# Designing a Minibinder for SsrA-Binding Protein, Residue by Residue

## The site and the starting design

A lysine stands where a loop of the target runs into a helix, and four side chains of the starting binder crowd around it. It offers a positive charge, a long greasy stem and a stretch of exposed backbone, so it can be approached in several ways. It belongs to SsrA-binding protein from an unclassified Elusimicrobiota bacterium, a member of the family that works with tmRNA to rescue stalled ribosomes. The sequence used here may be only one domain of the protein.

Target sequence: MSPSNKKENSIKTISRNRRVHLRFTILESLEAGIVLHGYEVKSLREGKAQIEDGLVRIQNGEIFLMNAHIAPYAHLAHADYNPTRTRKLLLHKTEINRLFNKVQLKELTLVPLEVYFKNGKVKLSIGLAQGKKREDRREEIKKREVEREIRRKYKA

The binder is a minibinder of 74 residues that meets the target with two helices.

Starting design: QRELEEEYDARVEEVYEHYRRTNDFFDRLIQATEDPEEKRAIERQWDESRDEIYDQFNAAEDLFDEQLEALRAQ

Co-folded model of the target and the binder:
Amino acid sequence: MSPSNKKENSIKTISRNRRVHLRFTILESLEAGIVLHGYEVKSLREGKAQIEDGLVRIQNGEIFLMNAHIAPYAHLAHADYNPTRTRKLLLHKTEINRLFNKVQLKELTLVPLEVYFKNGKVKLSIGLAQGKKREDRREEIKKREVEREIRRKYKA
Amino acid sequence: QRELEEEYDARVEEVYEHYRRTNDFFDRLIQATEDPEEKRAIERQWDESRDEIYDQFNAAEDLFDEQLEALRAQ
């Protein structure tokens, strides 16, 4: 007879921001709650979220998820539902203040990283992100072009 | 189903307003307090209030799910 079974917290990914690392270096991440419409939870259970174009903003001591897409739930067709509506996030004020200071002072941005179920409730992972410069990409491309030209000219 | 959604959304808005006021209240109270032990007591009260607020969000979601399931079973 086995000793007592221990159950781990259940975490199930709904959607990841798969493009975030193309444009950003992620410096830290935090977990926040999301205030949702009831039918949005149903859509999220079906995996129907896209967060790559989303952005996290702090305004007047509140924190919001903007431009994240949650599809309308098929059985709840509202003509006026906006799939990219701004959504309120739940985070301690001390964390909101800390993030606000970092965003303002260091020209950083807040981006959604992952939306997931944790113990049956929807959570959002938020990334404090530093943008990658276009110049770094252009210098890489230029280096490859120069290498290609040298190889062609001096191998002949 | 629309009426259930509207009732749920209204309840969630109420709980969010309570959360927002609670956040602002405890933040001000902490800022006005210098004694470290008193700050710790306030932080414990804040954590308890936050847990209660999360329970209210969870209860609203559970009720909505229950009512929607009952409606679809008719």

The lysine is the target's Lys93. In the starting model, the binder's Asp24 forms a salt bridge with it, while Asn23, Asp27 and Trp46 pack against it. Nearby, the target's Leu90 and Val35 form a greasy patch covered by the binder's Tyr16 and Phe57, with Tyr19 and Tyr54 also on Leu90. Further out, acidic binder residues face basic target residues: Glu13 meets Lys88, and Asp65 meets Lys42 and Arg45.

Nothing here was measured: the structures are models, and each effect comes from comparing the interface scores that a structure prediction model gives to two designs.

## The Leu91 backbone and the Glu62 patch

The first variant carries N23D, in helix 1, and it is a far poorer predicted binder than the starting design. Asn23 makes a side-chain hydrogen bond to the backbone of the target's Leu91 and packs on Lys93. With aspartate, the model no longer settles on a reliable placement, so there are no new contacts to read. A negative charge beside a lysine sounds attractive, but aspartate lacks asparagine's amide group, which may be what the Leu91 backbone needs. The starting design stays the current lead.

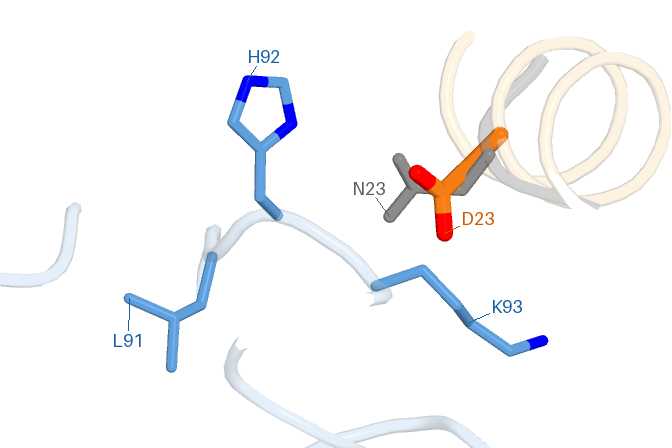
Close-up of N23D laid onto the earlier design's pose, with the old side chain gray, the new one orange and the target's Leu91, His92 and Lys93 blue. In every panel, a dashed line is a polar contact in that particular model; the discussion ignores those that don't recur across predictions.

Next comes Y16F, also in helix 1, and the modelled interaction gets much weaker. Tyr16 lies against the target's Val35, Glu62, Lys88 and Leu90, and also hydrogen-bonds to Glu62. Phenylalanine keeps the ring and drops only the hydroxyl, yet the predicted complex loses its definition. The likely reason is that Glu62 is left without its polar partner. The lead is unchanged.

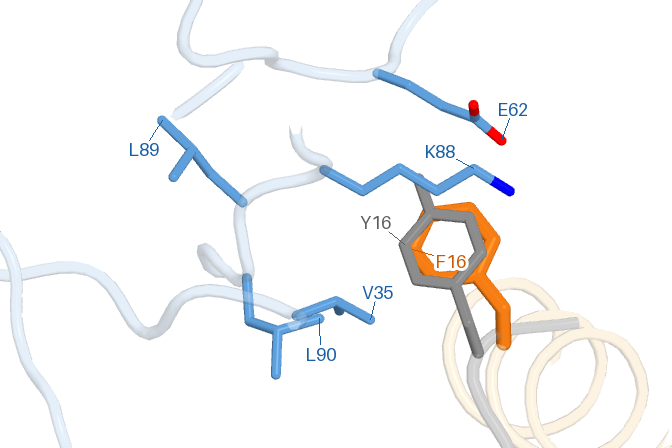
Close-up of Y16F, with the target's Val35, Glu62, Lys88, Leu89 and Leu90.

At the same position, Y16A is predicted to be severely damaging. Alanine removes both the hydroxyl that reaches Glu62 and the ring that covers Val35 and Leu90, and again no dependable pose emerges. Since losing the hydroxyl alone already costs a great deal, this result cannot show how much the ring adds. The starting design remains the one to beat.

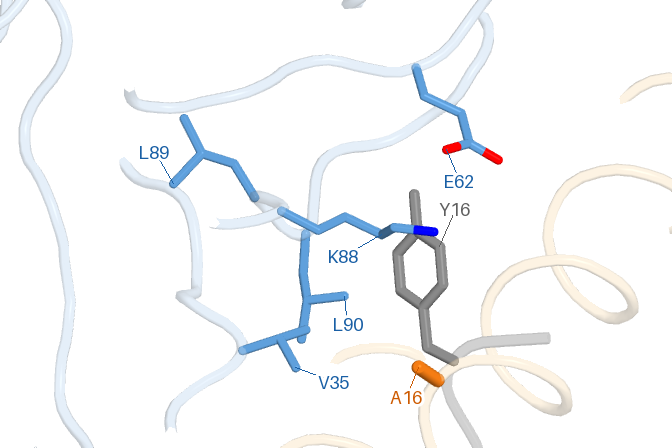
Close-up of Y16A, with the target's Val35, Glu62, Lys88, Leu89 and Leu90.

## The His37 and His78 end

Toward the start of helix 1, Y8L comes out far behind in the prediction. Tyr8 packs on the target's His37 and Gly38. Leucine is still greasy, but it is neither aromatic nor able to hydrogen-bond, which probably suits a histidine neighbor less well. The model finds no trustworthy arrangement for this variant, and the mutation is not kept.

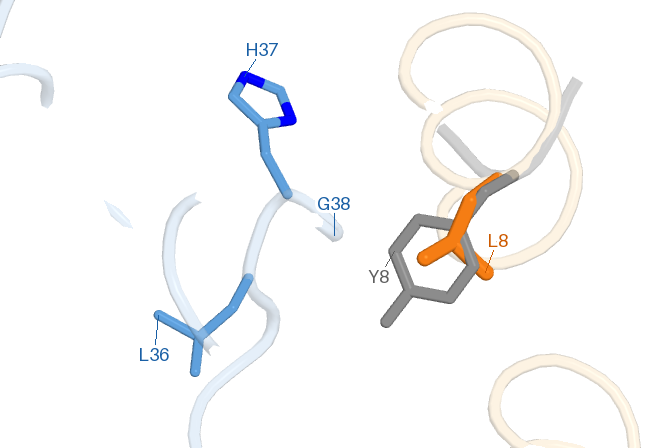
Close-up of Y8L laid onto the earlier design's pose, with the target's Leu36, His37 and Gly38.

The variant with R2P, at the very beginning of the same helix, is predicted to bind far less well. Arg2 packs on the target's His78 and hydrogen-bonds to it. Proline's short, uncharged side chain cannot form such a bond, a plausible source of the loss, though with no clear pose the details stay hidden. The starting design is still the current lead.

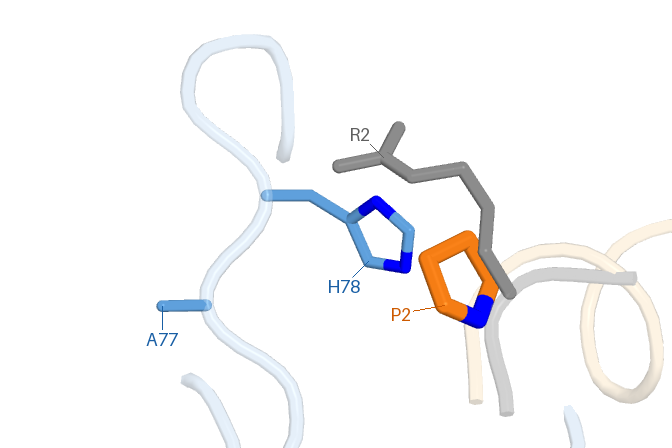
Close-up of R2P laid onto the earlier design's pose, with the target's Ala77 and His78.

## Lys93 and the middle of helix 1

Back at position 23, N23E is predicted to diminish binding sharply. The asparagine it replaces bonds to the backbone of the target's Leu91 and rests on Lys93. Glutamate is longer than aspartate but likewise has a carboxylate in place of the amide, so the same inference holds: the extra negative charge does not make up for the missing group. The predicted interface is again poorly defined, and the lead stands.

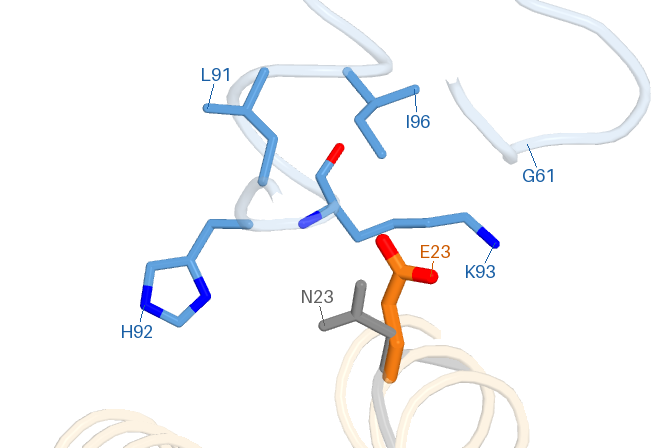
Close-up of N23E laid onto the earlier design's pose, with the target's Gly61, Leu91, His92, Lys93 and Ile96.

One helical turn or so earlier, E17Q is a better predicted binder than the starting design. Neither the old glutamate nor the new glutamine holds a steady contact with the target. The changes appear elsewhere: the binder's Tyr8 gains a hydrogen bond to the backbone of Leu36, Asn23 now also packs on His92, and Trp46 hydrogen-bonds to His92. These gains agree with the improvement, but the contacts don't explain how position 17 brings them about. E17Q is carried forward as the current lead.

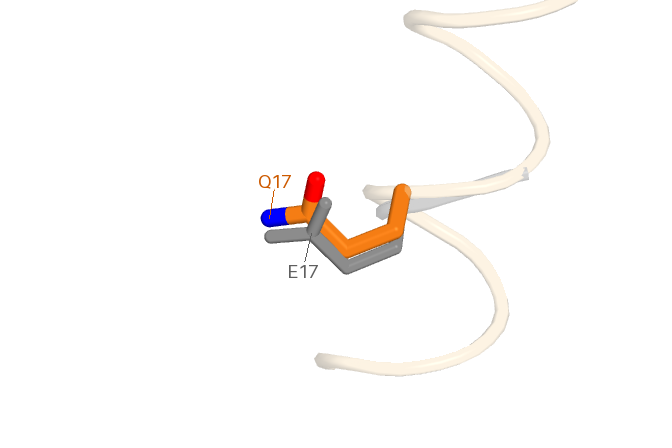
Close-up of E17Q, where no target residue is close enough to be drawn.

On this new background, N23P makes the modelled interaction much weaker. In the lead, Asn23 hydrogen-bonds to the backbone of both Leu91 and Lys93 and packs on His92 and Lys93. Proline has no polar side chain to replace those bonds, and it fits badly in the middle of a helix. No confident complex is predicted, and the lead keeps its asparagine.

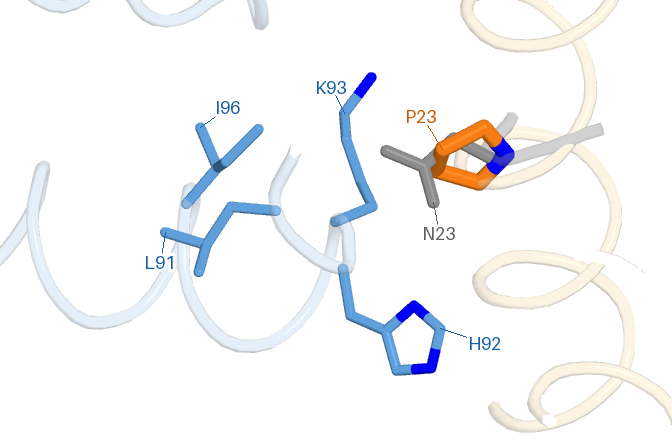
Close-up of N23P laid onto the earlier design's pose, with the target's Leu91, His92, Lys93 and Ile96.

One turn further along, D27Y is predicted to be advantageous. Asp27 only packs on the target's Lys93. Tyr27 keeps that contact, extends onto Thr94 and adds a hydrogen bond to Asn97. A large aromatic side chain with a hydroxyl can cover the lysine's stem and still satisfy a polar neighbor, which probably serves this spot better than a small acid. The current lead now carries E17Q + D27Y.

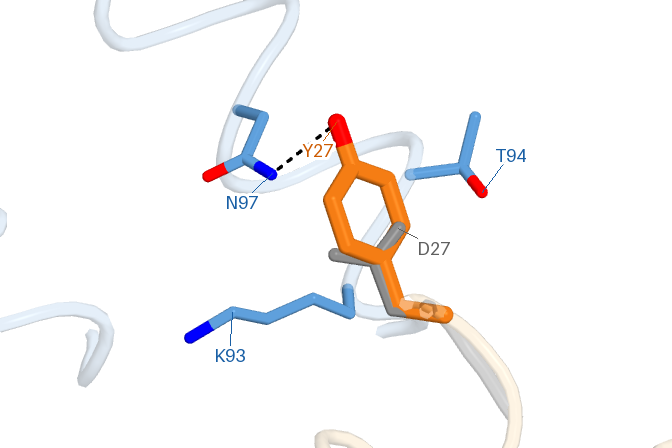
Close-up of D27Y, with the target's Lys93, Thr94 and Asn97.

The variant R20E then falls far behind the lead in the prediction. Arg20 packs on the target's Glu62 and forms a salt bridge with it. Glutamate would place one negative charge near another, and that repulsion is the likely problem. The model gives no settled pose, and Arg20 stays.

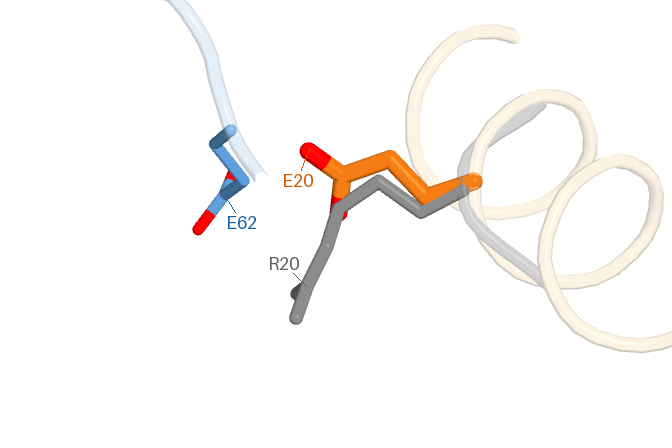
Close-up of R20E laid onto the earlier design's pose, with the target's Glu62.

## Helix 2 across His92, Leu90 and Lys42

On the second helix, R50H is predicted to be tolerated, with binding about level with the lead. Arg50 packs on the target's His92; His50 does the same and adds a hydrogen bond to it. That extra bond brings no visible gain, perhaps because the arginine's contact is already adequate. As the variant does not pull ahead, Arg50 is retained.

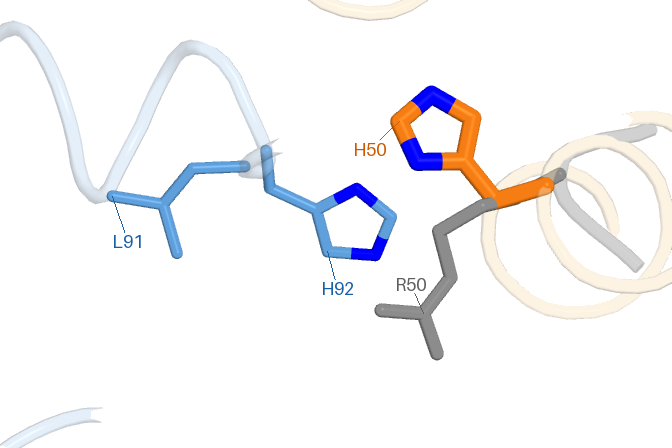
Close-up of R50H, with the target's Leu91 and His92.

With Y54Q, also in helix 2, the result is a poorer predicted binder. Tyr54 packs on the target's Leu90, whereas Gln54 turns up against Lys121 instead. The salt bridge between the binder's Asp65 and the target's Lys42 disappears as well. A polar glutamine is a weak substitute for an aromatic ring on a leucine, which may account for much of the loss. The lead does not change.

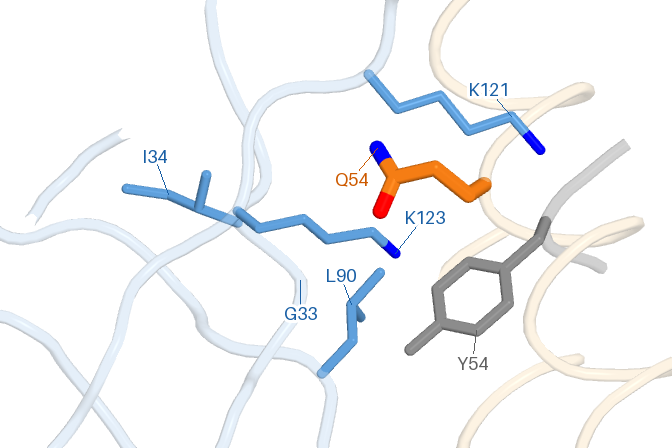
Close-up of Y54Q, with the target's Gly33, Ile34, Leu90, Lys121 and Lys123.

Near the end of the helix, L68G is predicted to weaken binding. Leu68 packs on the target's Tyr39 and on Lys42. Glycine has no side chain to put there, and no steady contact remains, so the simplest reading is lost greasy cover. Leu68 is kept.

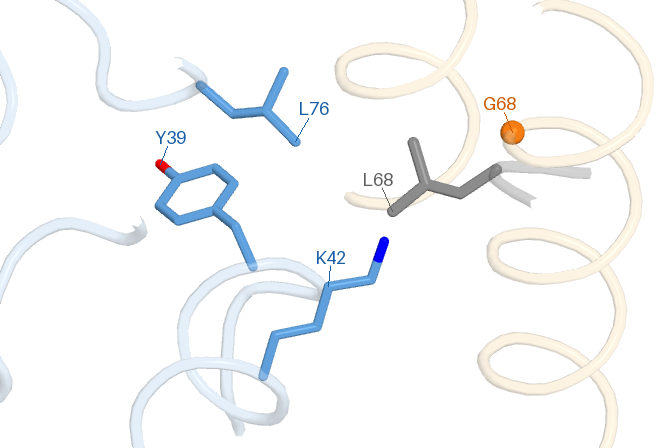
Close-up of L68G, with the target's Tyr39, Lys42 and Leu76.

## Lys93, Thr94 and Asn97

Returning to position 27, Y27Q comes out behind the lead in the prediction. Gln27 still packs on the target's Lys93, and it hydrogen-bonds to both the side chain and the backbone of Thr94. What goes is the aromatic ring and the bond to Asn97, along with a hydrogen bond from the binder's Asn23 to the backbone of Lys93. The new polar contacts seem not to repay the lost aromatic surface. Tyr27 remains in the lead.

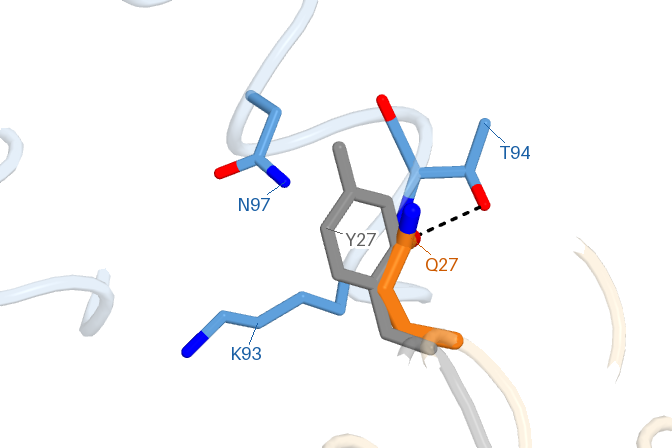
Close-up of Y27Q, with the target's Lys93, Thr94 and Asn97.

The mutation N23D, seen earlier on the starting design, is now placed on the improved lead, and it is again predicted to diminish binding, though less severely than before. This time there is a pose to read. Asp23 keeps its hydrogen bond to the backbone of Lys93 and its packing there, but the bond to the backbone of Leu91 is gone, and the binder's Trp46 no longer packs on Lys93. This fits the idea that the amide matters at Leu91. Asparagine stays.

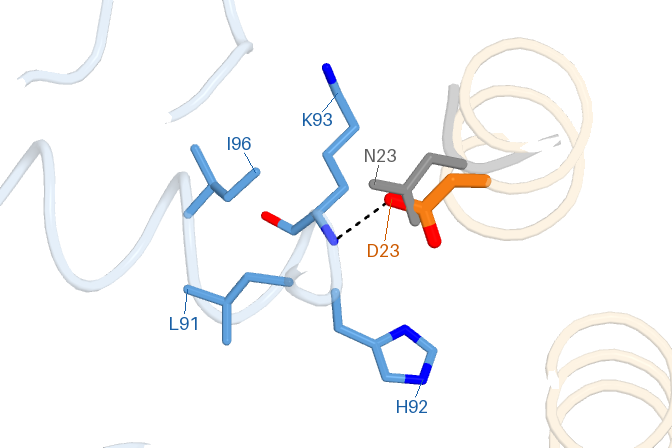
Close-up of N23D on the improved lead, with the target's Leu91, His92, Lys93 and Ile96.

In N23T, the same residue becomes threonine, and the predicted loss is large. Threonine can hydrogen-bond, but it is shorter and has no amide, so it probably cannot stand in for an asparagine that serves the backbone of both Leu91 and Lys93. The complex is no longer predicted with confidence, and the lead holds.

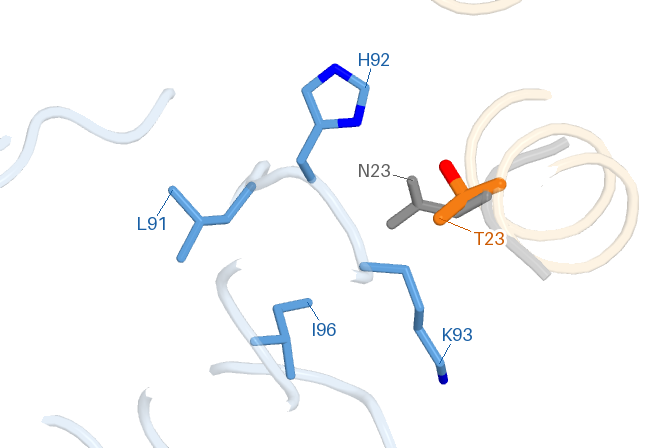
Close-up of N23T laid onto the earlier design's pose, with the target's Leu91, His92, Lys93 and Ile96.

## Helix 1 from Tyr39 to Leu90

The variant E5H is a poorer predicted binder than the lead. Glu5 packs on the target's Tyr39 and His78 and hydrogen-bonds to His78. His5 keeps both packing contacts, adds Leu76 and bonds to that residue's backbone instead, while the binder's Asp55 gains a salt bridge with Lys121. On paper the contacts look at least as rich, so they do not explain the drop. Glu5 is retained.

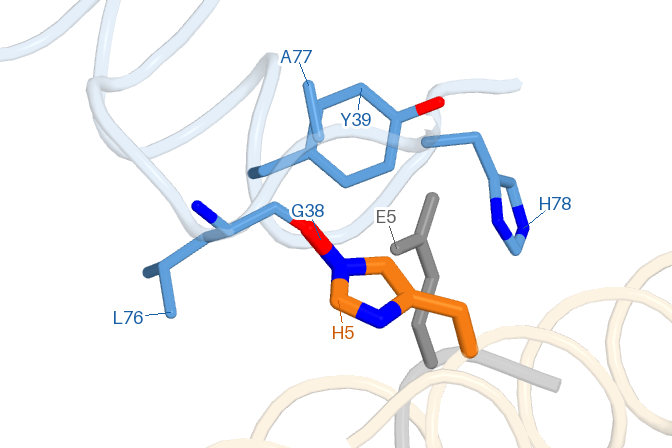
Close-up of E5H, with the target's Gly38, Tyr39, Leu76, Ala77 and His78.

In the middle of helix 1, Y19F is predicted to boost binding. Tyr19 packs on the target's Leu90 and hydrogen-bonds to the backbone of Leu91; Phe19 keeps the packing and gives up the bond. Two other contacts also fade, the hydrogen bond from Glu5 to His78 and the salt bridge from Arg20 to Glu62. The contact list therefore shows only losses and cannot account for the gain, although a purely greasy ring may simply be more at ease against a leucine. The mutation joins the lead.

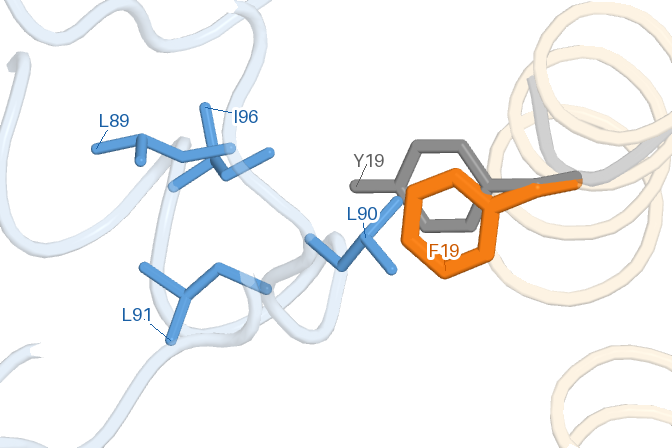
Close-up of Y19F, with the target's Leu89, Leu90, Leu91 and Ile96.

## The assembled design

The best design overall carries E17Q + D27Y + Y19F, and it is a far better predicted binder than the starting design, with a confidently modelled interface.

Best design: QRELEEEYDARVEEVYQHFRRTNDFFYRLIQATEDPEEKRAIERQWDESRDEIYDQFNAAEDLFDEQLEALRAQ

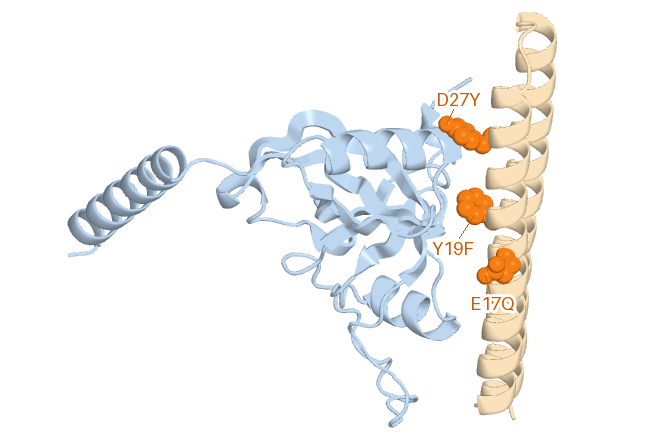
The whole complex, with the target pale blue, the binder pale orange and the side chains that differ from the starting design shown as orange spheres.

## What this target wants from a binder

The predictions favor a binder that treats the stretch from Leu90 to Asn97 as the heart of the site. Position 23 of the binder is the most demanding there. Asparagine, bonding to the backbone of Leu91 and Lys93, outperforms aspartate, glutamate, proline and threonine, so the side-chain amide appears to be what counts. The size of the penalty can depend on the rest of the design, as aspartate shows, but its direction does not change.

Position 27 favors a tyrosine that spreads over Lys93 and Thr94 and reaches Asn97. Both aspartate and glutamine compare poorly with it, even though each touches Lys93.

Around Leu90, the predictions favor aromatic side chains, but not interchangeable ones. Position 16 needs its tyrosine hydroxyl, apparently for Glu62, whereas position 19 does better as phenylalanine. A hydroxyl is worth keeping where it has a partner that matters, and a listed hydrogen bond is no guarantee that it does. At position 54, tyrosine is preferred to polar glutamine.

Charge should complement the target. Arginine at position 20 suits Glu62, and glutamate there is best avoided. Acidic residues facing Lys88, Lys93 and Lys42 persist in the best design, although none of them was varied, so their individual worth is untested.

At the edges, the predictions favor tyrosine at position 8 by His37, arginine at position 2, glutamate at position 5 and leucine at position 68 over Tyr39 and Lys42. Proline at position 2 and glycine at position 68 are both poor choices. Position 50, beside His92, is more forgiving, accepting arginine or histidine about equally.

Finally, position 17 is a reminder that a residue without a steady target contact can still influence the predicted interface. Glutamine is favored over glutamate there, for reasons the contacts leave open.